# Design review: a minibinder against a Noviherbaspirillum CheW-like protein

The starting design is a 93-residue minibinder that rests its third and fourth helices, and the loop between them, against a CheW-like domain-containing protein from Noviherbaspirillum. The structures and binding effects described here all come from computation, not experiment.

Target sequence: MRYLVFHLGKDRYGLATRELVRVLPLMELKALPQAPDYVAGIMNLHGAPVPVIDLCALASGKPHTARYDTRILLVAYPDATGTVHDLGLIAEGVAGFANIDADQLSDTGVSNPQAPYLGEVTAQDGKLLQLVDLPLLLPAQIRDTLFVAAERSVS

Starting design: MTIPERLVKVLEEFAALAREYGEEEFAEKFLEIRRKFLADPEETLREAVIEAFKVAFEFLDSLDEKGYEVDDKVLEELYNVMVDFDYEDIYGQ

Predicted structure:
Amino acid sequence: MRYLVFHLGKDRYGLATRELVRVLPLMELKALPQAPDYVAGIMNLHGAPVPVIDLCALASGKPHTARYDTRILLVAYPDATGTVHDLGLIAEGVAGFANIDADQLSDTGVSNPQAPYLGEVTAQDGKLLQLVDLPLLLPAQIRDTLFVAAERSVS
Amino acid sequence: MTIPERLVKVLEEFAALAREYGEEEFAEKFLEIRRKFLADPEETLREAVIEAFKVAFEFLDSLDEKGYEVDDKVLEELYNVMVDFDYEDIYGQ
């Protein structure tokens, strides 16, 4: 299965390509004043308001660093009802694709309730890569309110 | 090469790759994207890039399920077209 490889600080992550819609450059975002710090804001994607998550802030509490390879990953995110929304994810060091067979993946054996979206790992070329479980990315409260808040912010 | 020329080239390369593996339905999907694009390039470029990416992932996932090992050279070409397109789409205005 193929994954887009990116970084949050020093650590490598993979997102399944079936969940990826586009890879966008960084762009100016409209702030959501009452949102958690890891909600970077709203981007205007051809007239549609799309909420954007800073994955670095979500994972570590530190915001991303803007570099030439820091990008917005546009993904298809399912809400609690199964309705699919566009969601932007800021990620560092976006580095292309990796093809990883299921037998190369290992369970970490440790559940992390503060980061449930962190899944299985593989070691390729002596470097770890950890998969992101996209449906588990957002806390339920944020998942249930974010897309409505984005629509209201631009009206 | 311009972004439109690169897109056409990569669609033809995916169609050829699909035929190499006997995936005629995928080959026809890539060529249909190309046909629609060439019929109205200015109005369909964004749609064509998005659809090309979607079909490419479906095609490569299909080959992976059949146990083929297919390198990512053509996928990386399409990725670079998408990155360049999105920069021009966002900052070219």

The binder's Phe53, Phe57, Leu75 and Tyr79 cover a largely hydrophobic surface that includes target Leu20, Val23 and Phe97. On one side, binder Asp64 and Asp72 pair with target Arg2. On the other, binder Asp86 pairs with target Arg22, while Ile90 and Tyr91 lie along the target loop from Pro25 to Met27. Each step is compared with the parent sequence, the best design up to that point.

## Step 1: Asp61Asn

Asp61Asn, in helix 3, is predicted to bind worse. The aspartate only grazes target Arg2 and Arg18, and the asparagine grazes Arg2 and Thr17. Losing a negative charge near two arginines may be the cost, although binder Arg46 also loses its hydrogen bond to target His46.

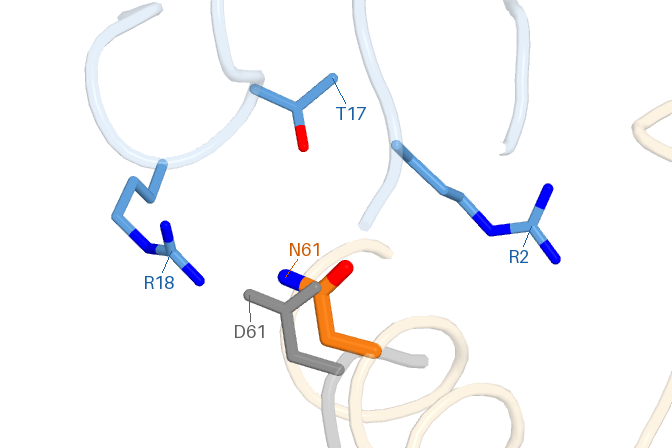
Asp61Asn beside target Arg2, Thr17 and Arg18, with the old side chain in gray, the new one in orange and target residues in blue. Each close-up shows one of several predicted models, with close polar atoms joined by dashes; only those that persist from model to model count as bonds in the text.

## Step 2: Phe85Glu and Asp86Lys

Together, Phe85Glu and Asp86Lys have a large negative predicted effect. Asp86 forms a salt bridge with target Arg22 and touches Leu24, whereas lysine finds no lasting partner. Position 85 stays peripheral, and the binder shifts, losing hydrogen bonds to target His46 and Leu26. Repulsion between lysine and Arg22 is plausible, but the two replacements cannot be separated.

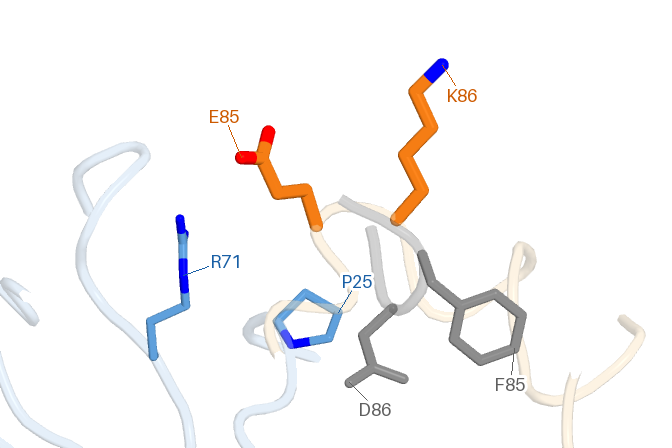
Phe85Glu and Asp86Lys with target Pro25 and Arg71, the old binder overlaid on the new pose.

## Step 3: Tyr79Gln

The predicted effect of Tyr79Gln is negative. The tyrosine in helix 4 spans target Val23 and Phe97, while glutamine keeps only Phe97. Binder Val83 picks up Val23, but a slim polar side chain probably covers this hydrophobic patch less well than a ring.

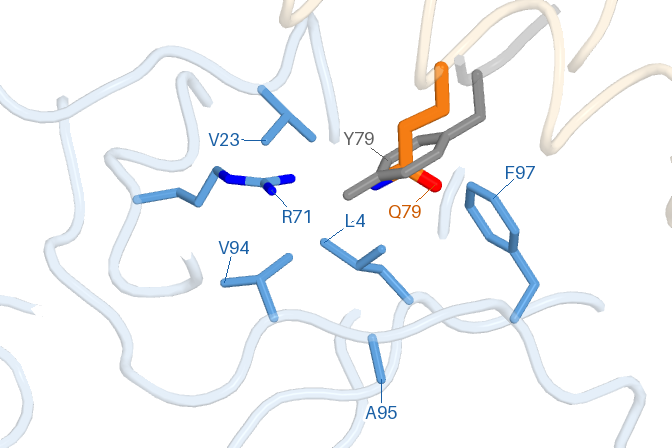
Tyr79Gln among target Leu4, Val23, Arg71, Val94, Ala95 and Phe97.

## Step 4: Asp72Val

With Asp72Val in the connecting loop, the design is predicted to bind worse. The salt bridge to target Arg2 disappears, as does the backbone hydrogen bond from binder Val70 to that residue. Valine cannot hydrogen-bond through its side chain, which may leave the loop less firmly anchored.

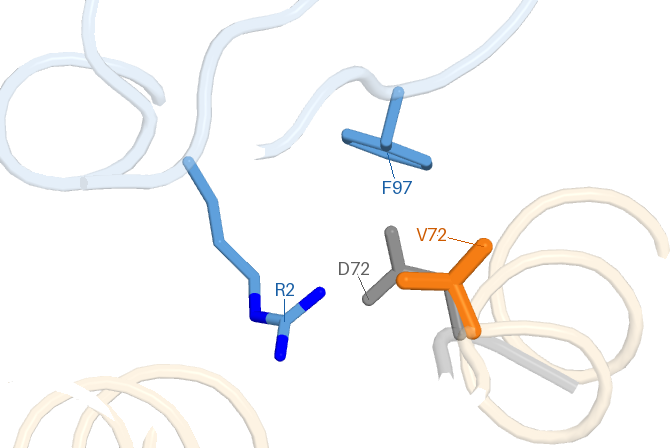
Asp72Val near target Arg2 and Phe97.

## Step 5: Val83Asp and Tyr91Met

Val83Asp combined with Tyr91Met is predicted to bind far worse. In the parent sequence, Val83 brushes target Arg71, and Tyr91 rests against Pro25 and hydrogen-bonds to the Leu26 backbone. The variant cannot be placed reliably on the target, so its contacts offer no explanation.

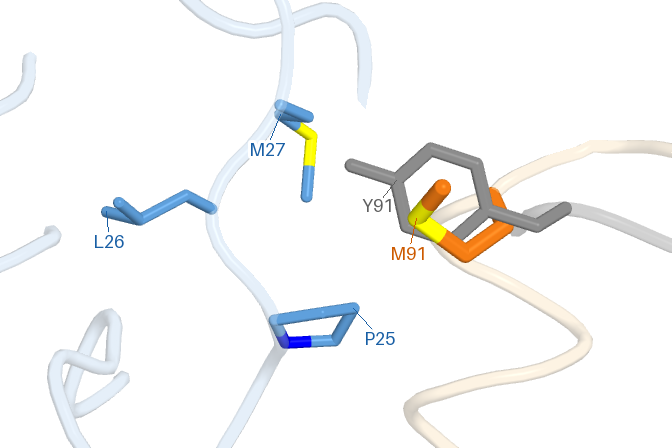
Tyr91Met with target Pro25, Leu26 and Met27, the variant overlaid on the earlier pose.

## Step 6: Glu76Ile

Glu76Ile has a negative predicted effect. The glutamate lies against target Phe97 and hydrogen-bonds to its backbone, while isoleucine hardly reaches it. This part of helix 4 seems to need reach and a polar group more than added hydrophobicity.

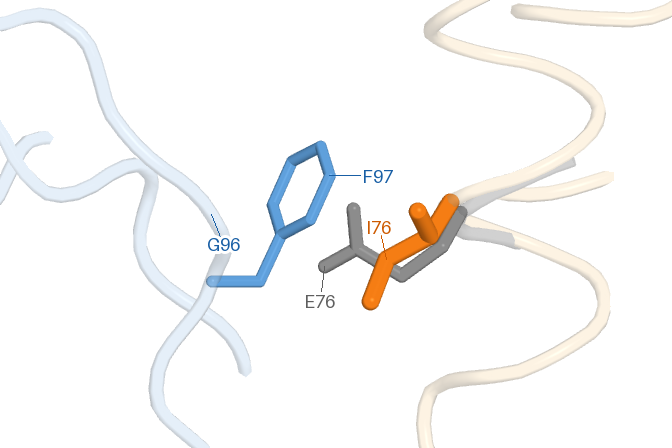
Glu76Ile next to target Gly96 and Phe97.

## Step 7: Asp61Glu

Asp61Glu leaves predicted binding about the same, and the parent sequence stays. Glutamate keeps a glancing contact with target Arg18, though not Arg2. Alongside step 1, this suggests that charge matters more than length here.

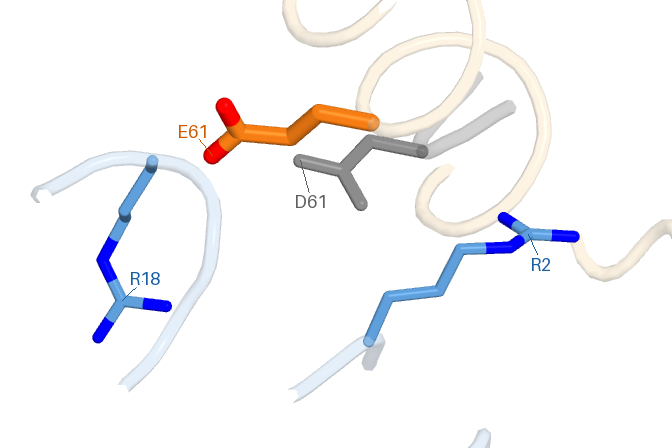
Asp61Glu near target Arg2 and Arg18.

## Step 8: Asp89Tyr and Ile90Thr

The variant carrying Asp89Tyr and Ile90Thr is predicted to bind worse. Tyrosine gives up the aspartate's hydrogen bond to target His46 without finding a stable substitute. The smaller threonine keeps target Pro25 but loses Met27, and binder Tyr91 no longer bonds to target Leu26. Either replacement could be loosening the end of helix 4.

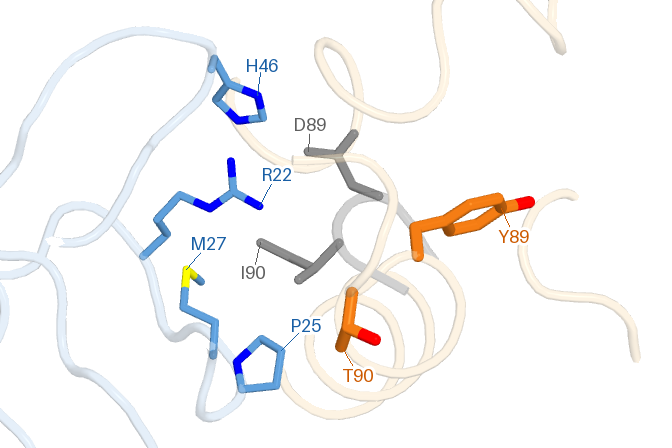
Asp89Tyr and Ile90Thr with target Arg22, Pro25, Met27 and His46.

## Step 9: Asp72Asn

Asp72Asn is predicted to bind better and is carried forward as the new parent sequence. In place of the salt bridge to target Arg2, asparagine hydrogen-bonds to both Arg2 and Asn99 and lies against Phe97. The backbones of binder Val70 and Asp71 gain bonds to target Asn99 and Arg2, respectively. An amide can both donate and accept hydrogen bonds, and the resulting network apparently outweighs the lost charge.

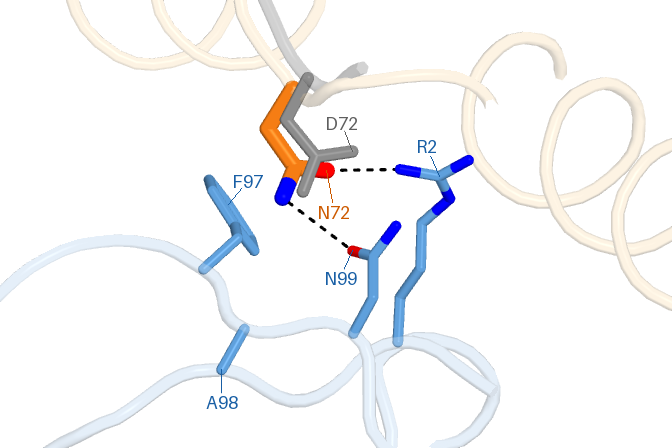
Asp72Asn with target Arg2, Phe97, Ala98 and Asn99.

## Step 10: Phe53Arg

For Phe53Arg, in helix 3, the predicted effect is negative. The ring's packing against target Leu20 and Val21 gives way to a hydrogen bond with the Leu20 backbone. Binder Phe57 also loses target Leu20 and Phe97, suggesting that the two rings support each other and that the new bond is poor compensation.

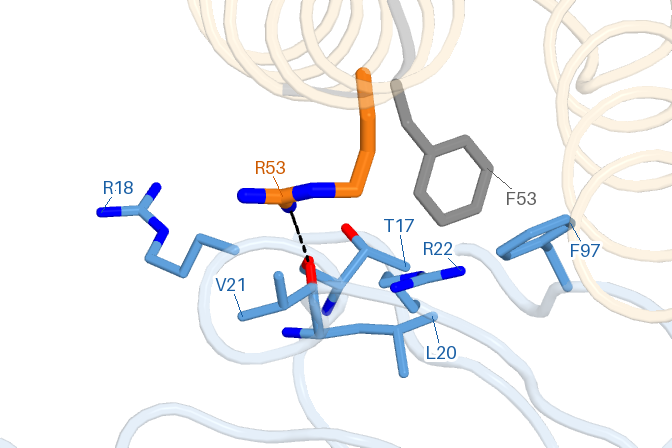
Phe53Arg among target Thr17, Arg18, Leu20, Val21, Arg22 and Phe97.

## Step 11: Phe57Arg and Asn72Lys

Phe57Arg with Asn72Lys is predicted to bind far worse. Phe57's contacts with target Thr17, Leu20 and Phe97 vanish along with Asn72's hydrogen bonds. The binder adopts another pose, in which Arg57 pairs with target Asp69 and Lys72 skims target Arg67, Tyr68 and Arg71. Two positive charges may be unwelcome at the arginine-bordered original site, though their separate effects are unknown.

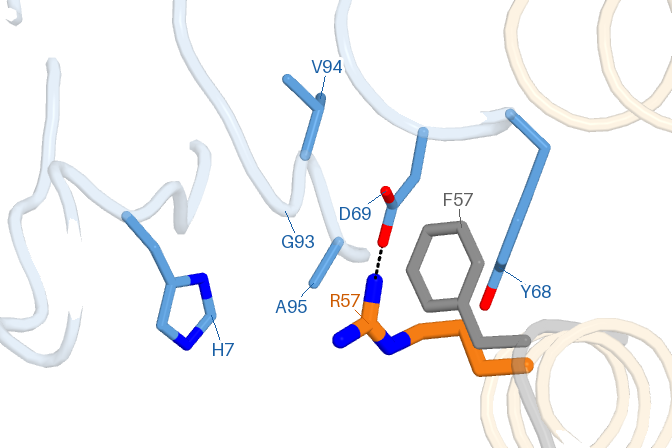
Phe57Arg with target His7, Tyr68, Asp69, Gly93, Val94 and Ala95, the old binder overlaid on the new pose.

## Step 12: Asp61Ile and Tyr87Met

Pairing Asp61Ile with Tyr87Met has a strongly negative predicted effect. In this parent sequence, Asp61 forms a salt bridge with target Arg18, while Tyr87 only brushes Pro25. Losing the acid may contribute, as step 1 hints, but the variant has no dependable pose from which to judge.

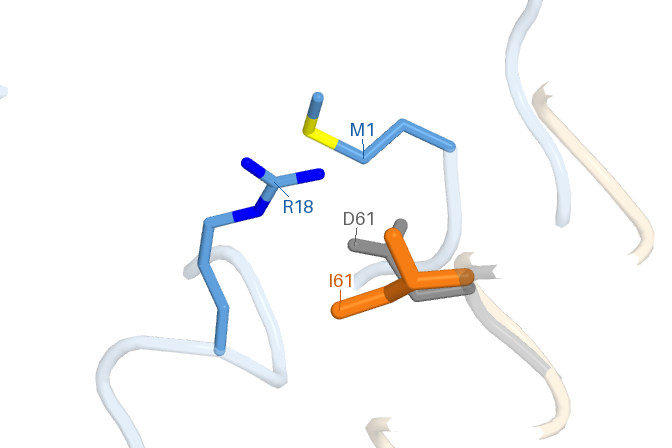
Asp61Ile with target Met1 and Arg18, the variant overlaid on the earlier pose.

## Step 13: Asp86Ser and Tyr87His

With Asp86Ser and Tyr87His, the design is predicted to bind far better, and both replacements join the parent sequence. Serine trades the salt bridge for hydrogen bonds to target Arg22 and the Val23 backbone, while retaining Leu24. Histidine, like tyrosine, only skims target Pro25. Binder Phe53 gains target Val23, and Tyr79 gains a hydrogen bond to target Arg71. The small serine may let helix 4 settle more snugly, but the credit belongs to the pair.

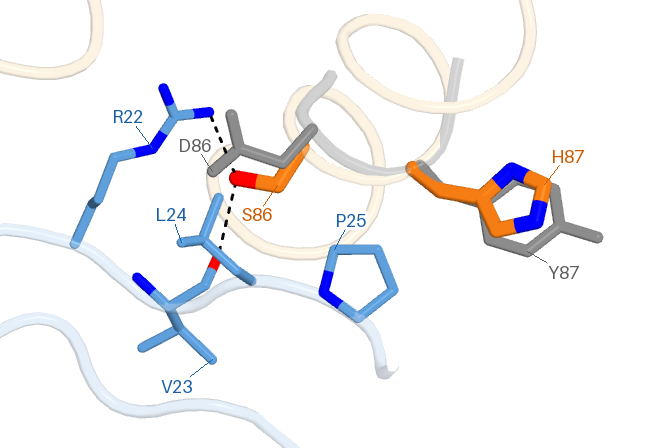
Asp86Ser and Tyr87His along target Arg22, Val23, Leu24 and Pro25.

## Step 14: Phe57Asn and Asn72Asp

Phe57Asn and Asn72Asp together are predicted to bind worse. Asn57 hydrogen-bonds to target Thr17 but abandons Leu20 and Phe97. Asp72 restores the salt bridge to target Arg2 while losing Asn99 and Phe97. The latter replacement reverses step 9, so it probably contributes, and the missing ring may too.

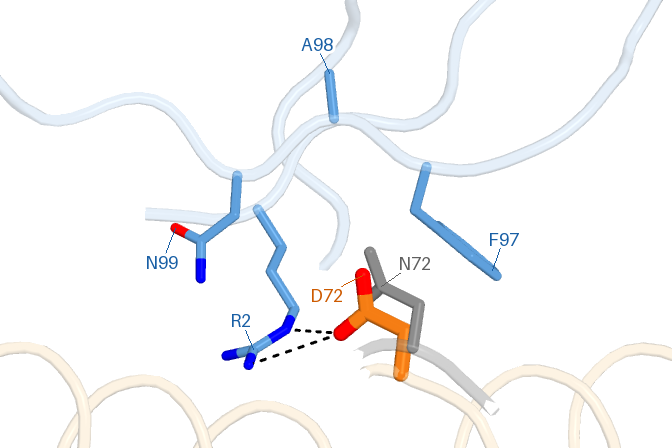
Asn72Asp with target Arg2, Phe97, Ala98 and Asn99.

## Step 15: Phe53Val and Asp89Phe

The predicted effect of Phe53Val plus Asp89Phe is large and negative. Phe53 now covers target Leu20 through Val23, whereas valine just reaches Val21. Phe89 rests against target His46 but gives up the aspartate's hydrogen bond to it and its salt bridge to Arg22. Lost packing and lost polar pairing could both contribute.

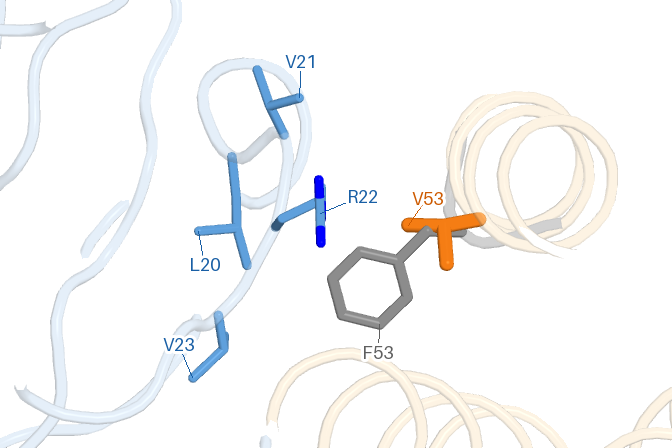
Phe53Val facing target Leu20, Val21, Arg22 and Val23.

## Step 16: Phe57Trp

Phe57Trp is predicted to bind worse. Tryptophan lies against target Thr17 and Arg18, losing the phenylalanine's contacts with Leu20 and Phe97. Binder Phe53 also loses target Arg22 and Val23. The larger ring seems to fit this space poorly, so being aromatic is not enough.

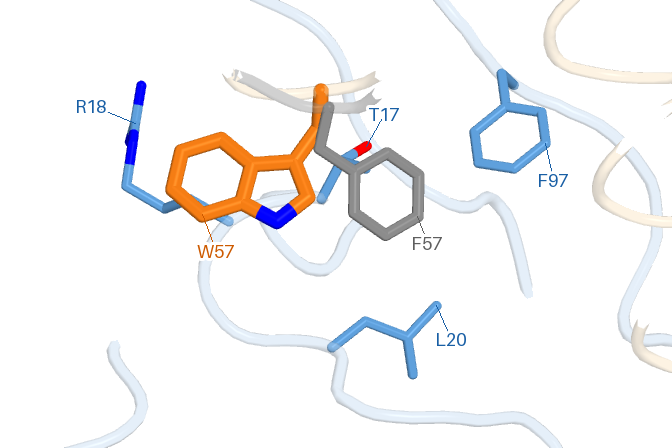
Phe57Trp among target Thr17, Arg18, Leu20 and Phe97.

## Step 17: Asp61Glu

In the current parent sequence, Asp61Glu again has a roughly neutral predicted effect and is not kept. Aspartate rests against target Met1, while glutamate lightly touches Met1 and Arg18. Either acid appears acceptable.

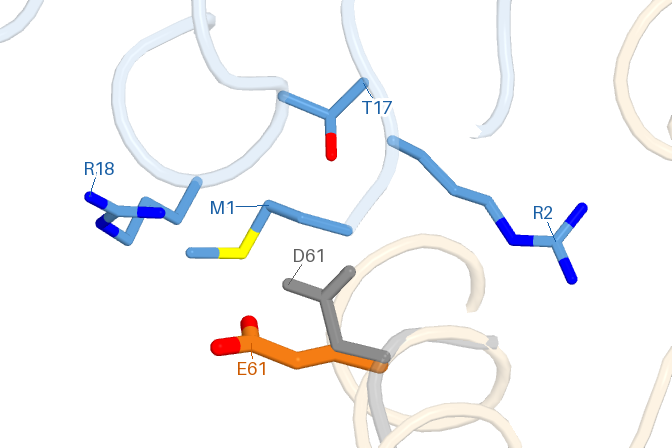
Asp61Glu with target Met1, Arg2, Thr17 and Arg18.

## The final design

The best design is the one from step 13, carrying Asp72Asn, Asp86Ser and Tyr87His. It is predicted to bind far better than the starting design, and its interface is modelled with confidence.

Final sequence: MTIPERLVKVLEEFAALAREYGEEEFAEKFLEIRRKFLADPEETLREAVIEAFKVAFEFLDSLDEKGYEVDNKVLEELYNVMVDFSHEDIYGQ

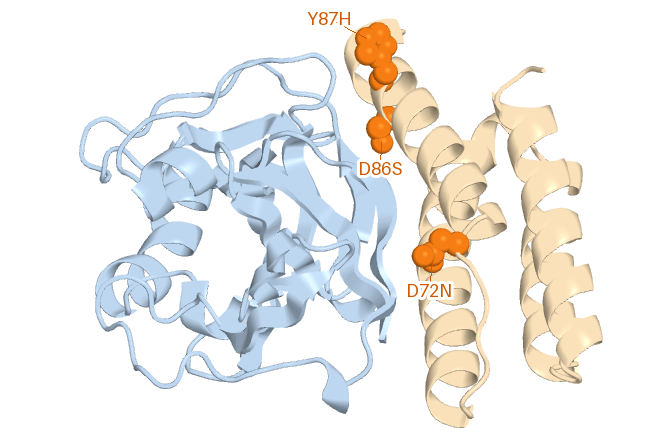
The final complex, with the target in pale blue, the binder in pale orange and the side chains that differ from the start as orange spheres.

## What this target wants

At the center, the predictions favor phenylalanine at binder positions 53 and 57 and tyrosine at 79, covering target Leu20, Val23 and Phe97. Around them, they favor well-placed polar groups: Asn72 linking target Arg2 and Asn99, Glu76 near target Phe97, and an acid at binder position 61. Toward the end of helix 4, they favor Ser86, facing target Arg22 and Val23, together with His87. Binder Asp89, Ile90 and Tyr91 appear worth keeping against target His46 and the Pro25 loop, though they were changed only in pairs.

The predictions disfavor shrinking the central rings, making them polar, enlarging Phe57, or putting branched hydrophobic residues at 72 or 76. Every variant adding lysine or arginine is also predicted to bind worse. A salt bridge is not automatically the best choice, since both predicted gains exchange one for a neutral side chain that hydrogen-bonds to two target residues.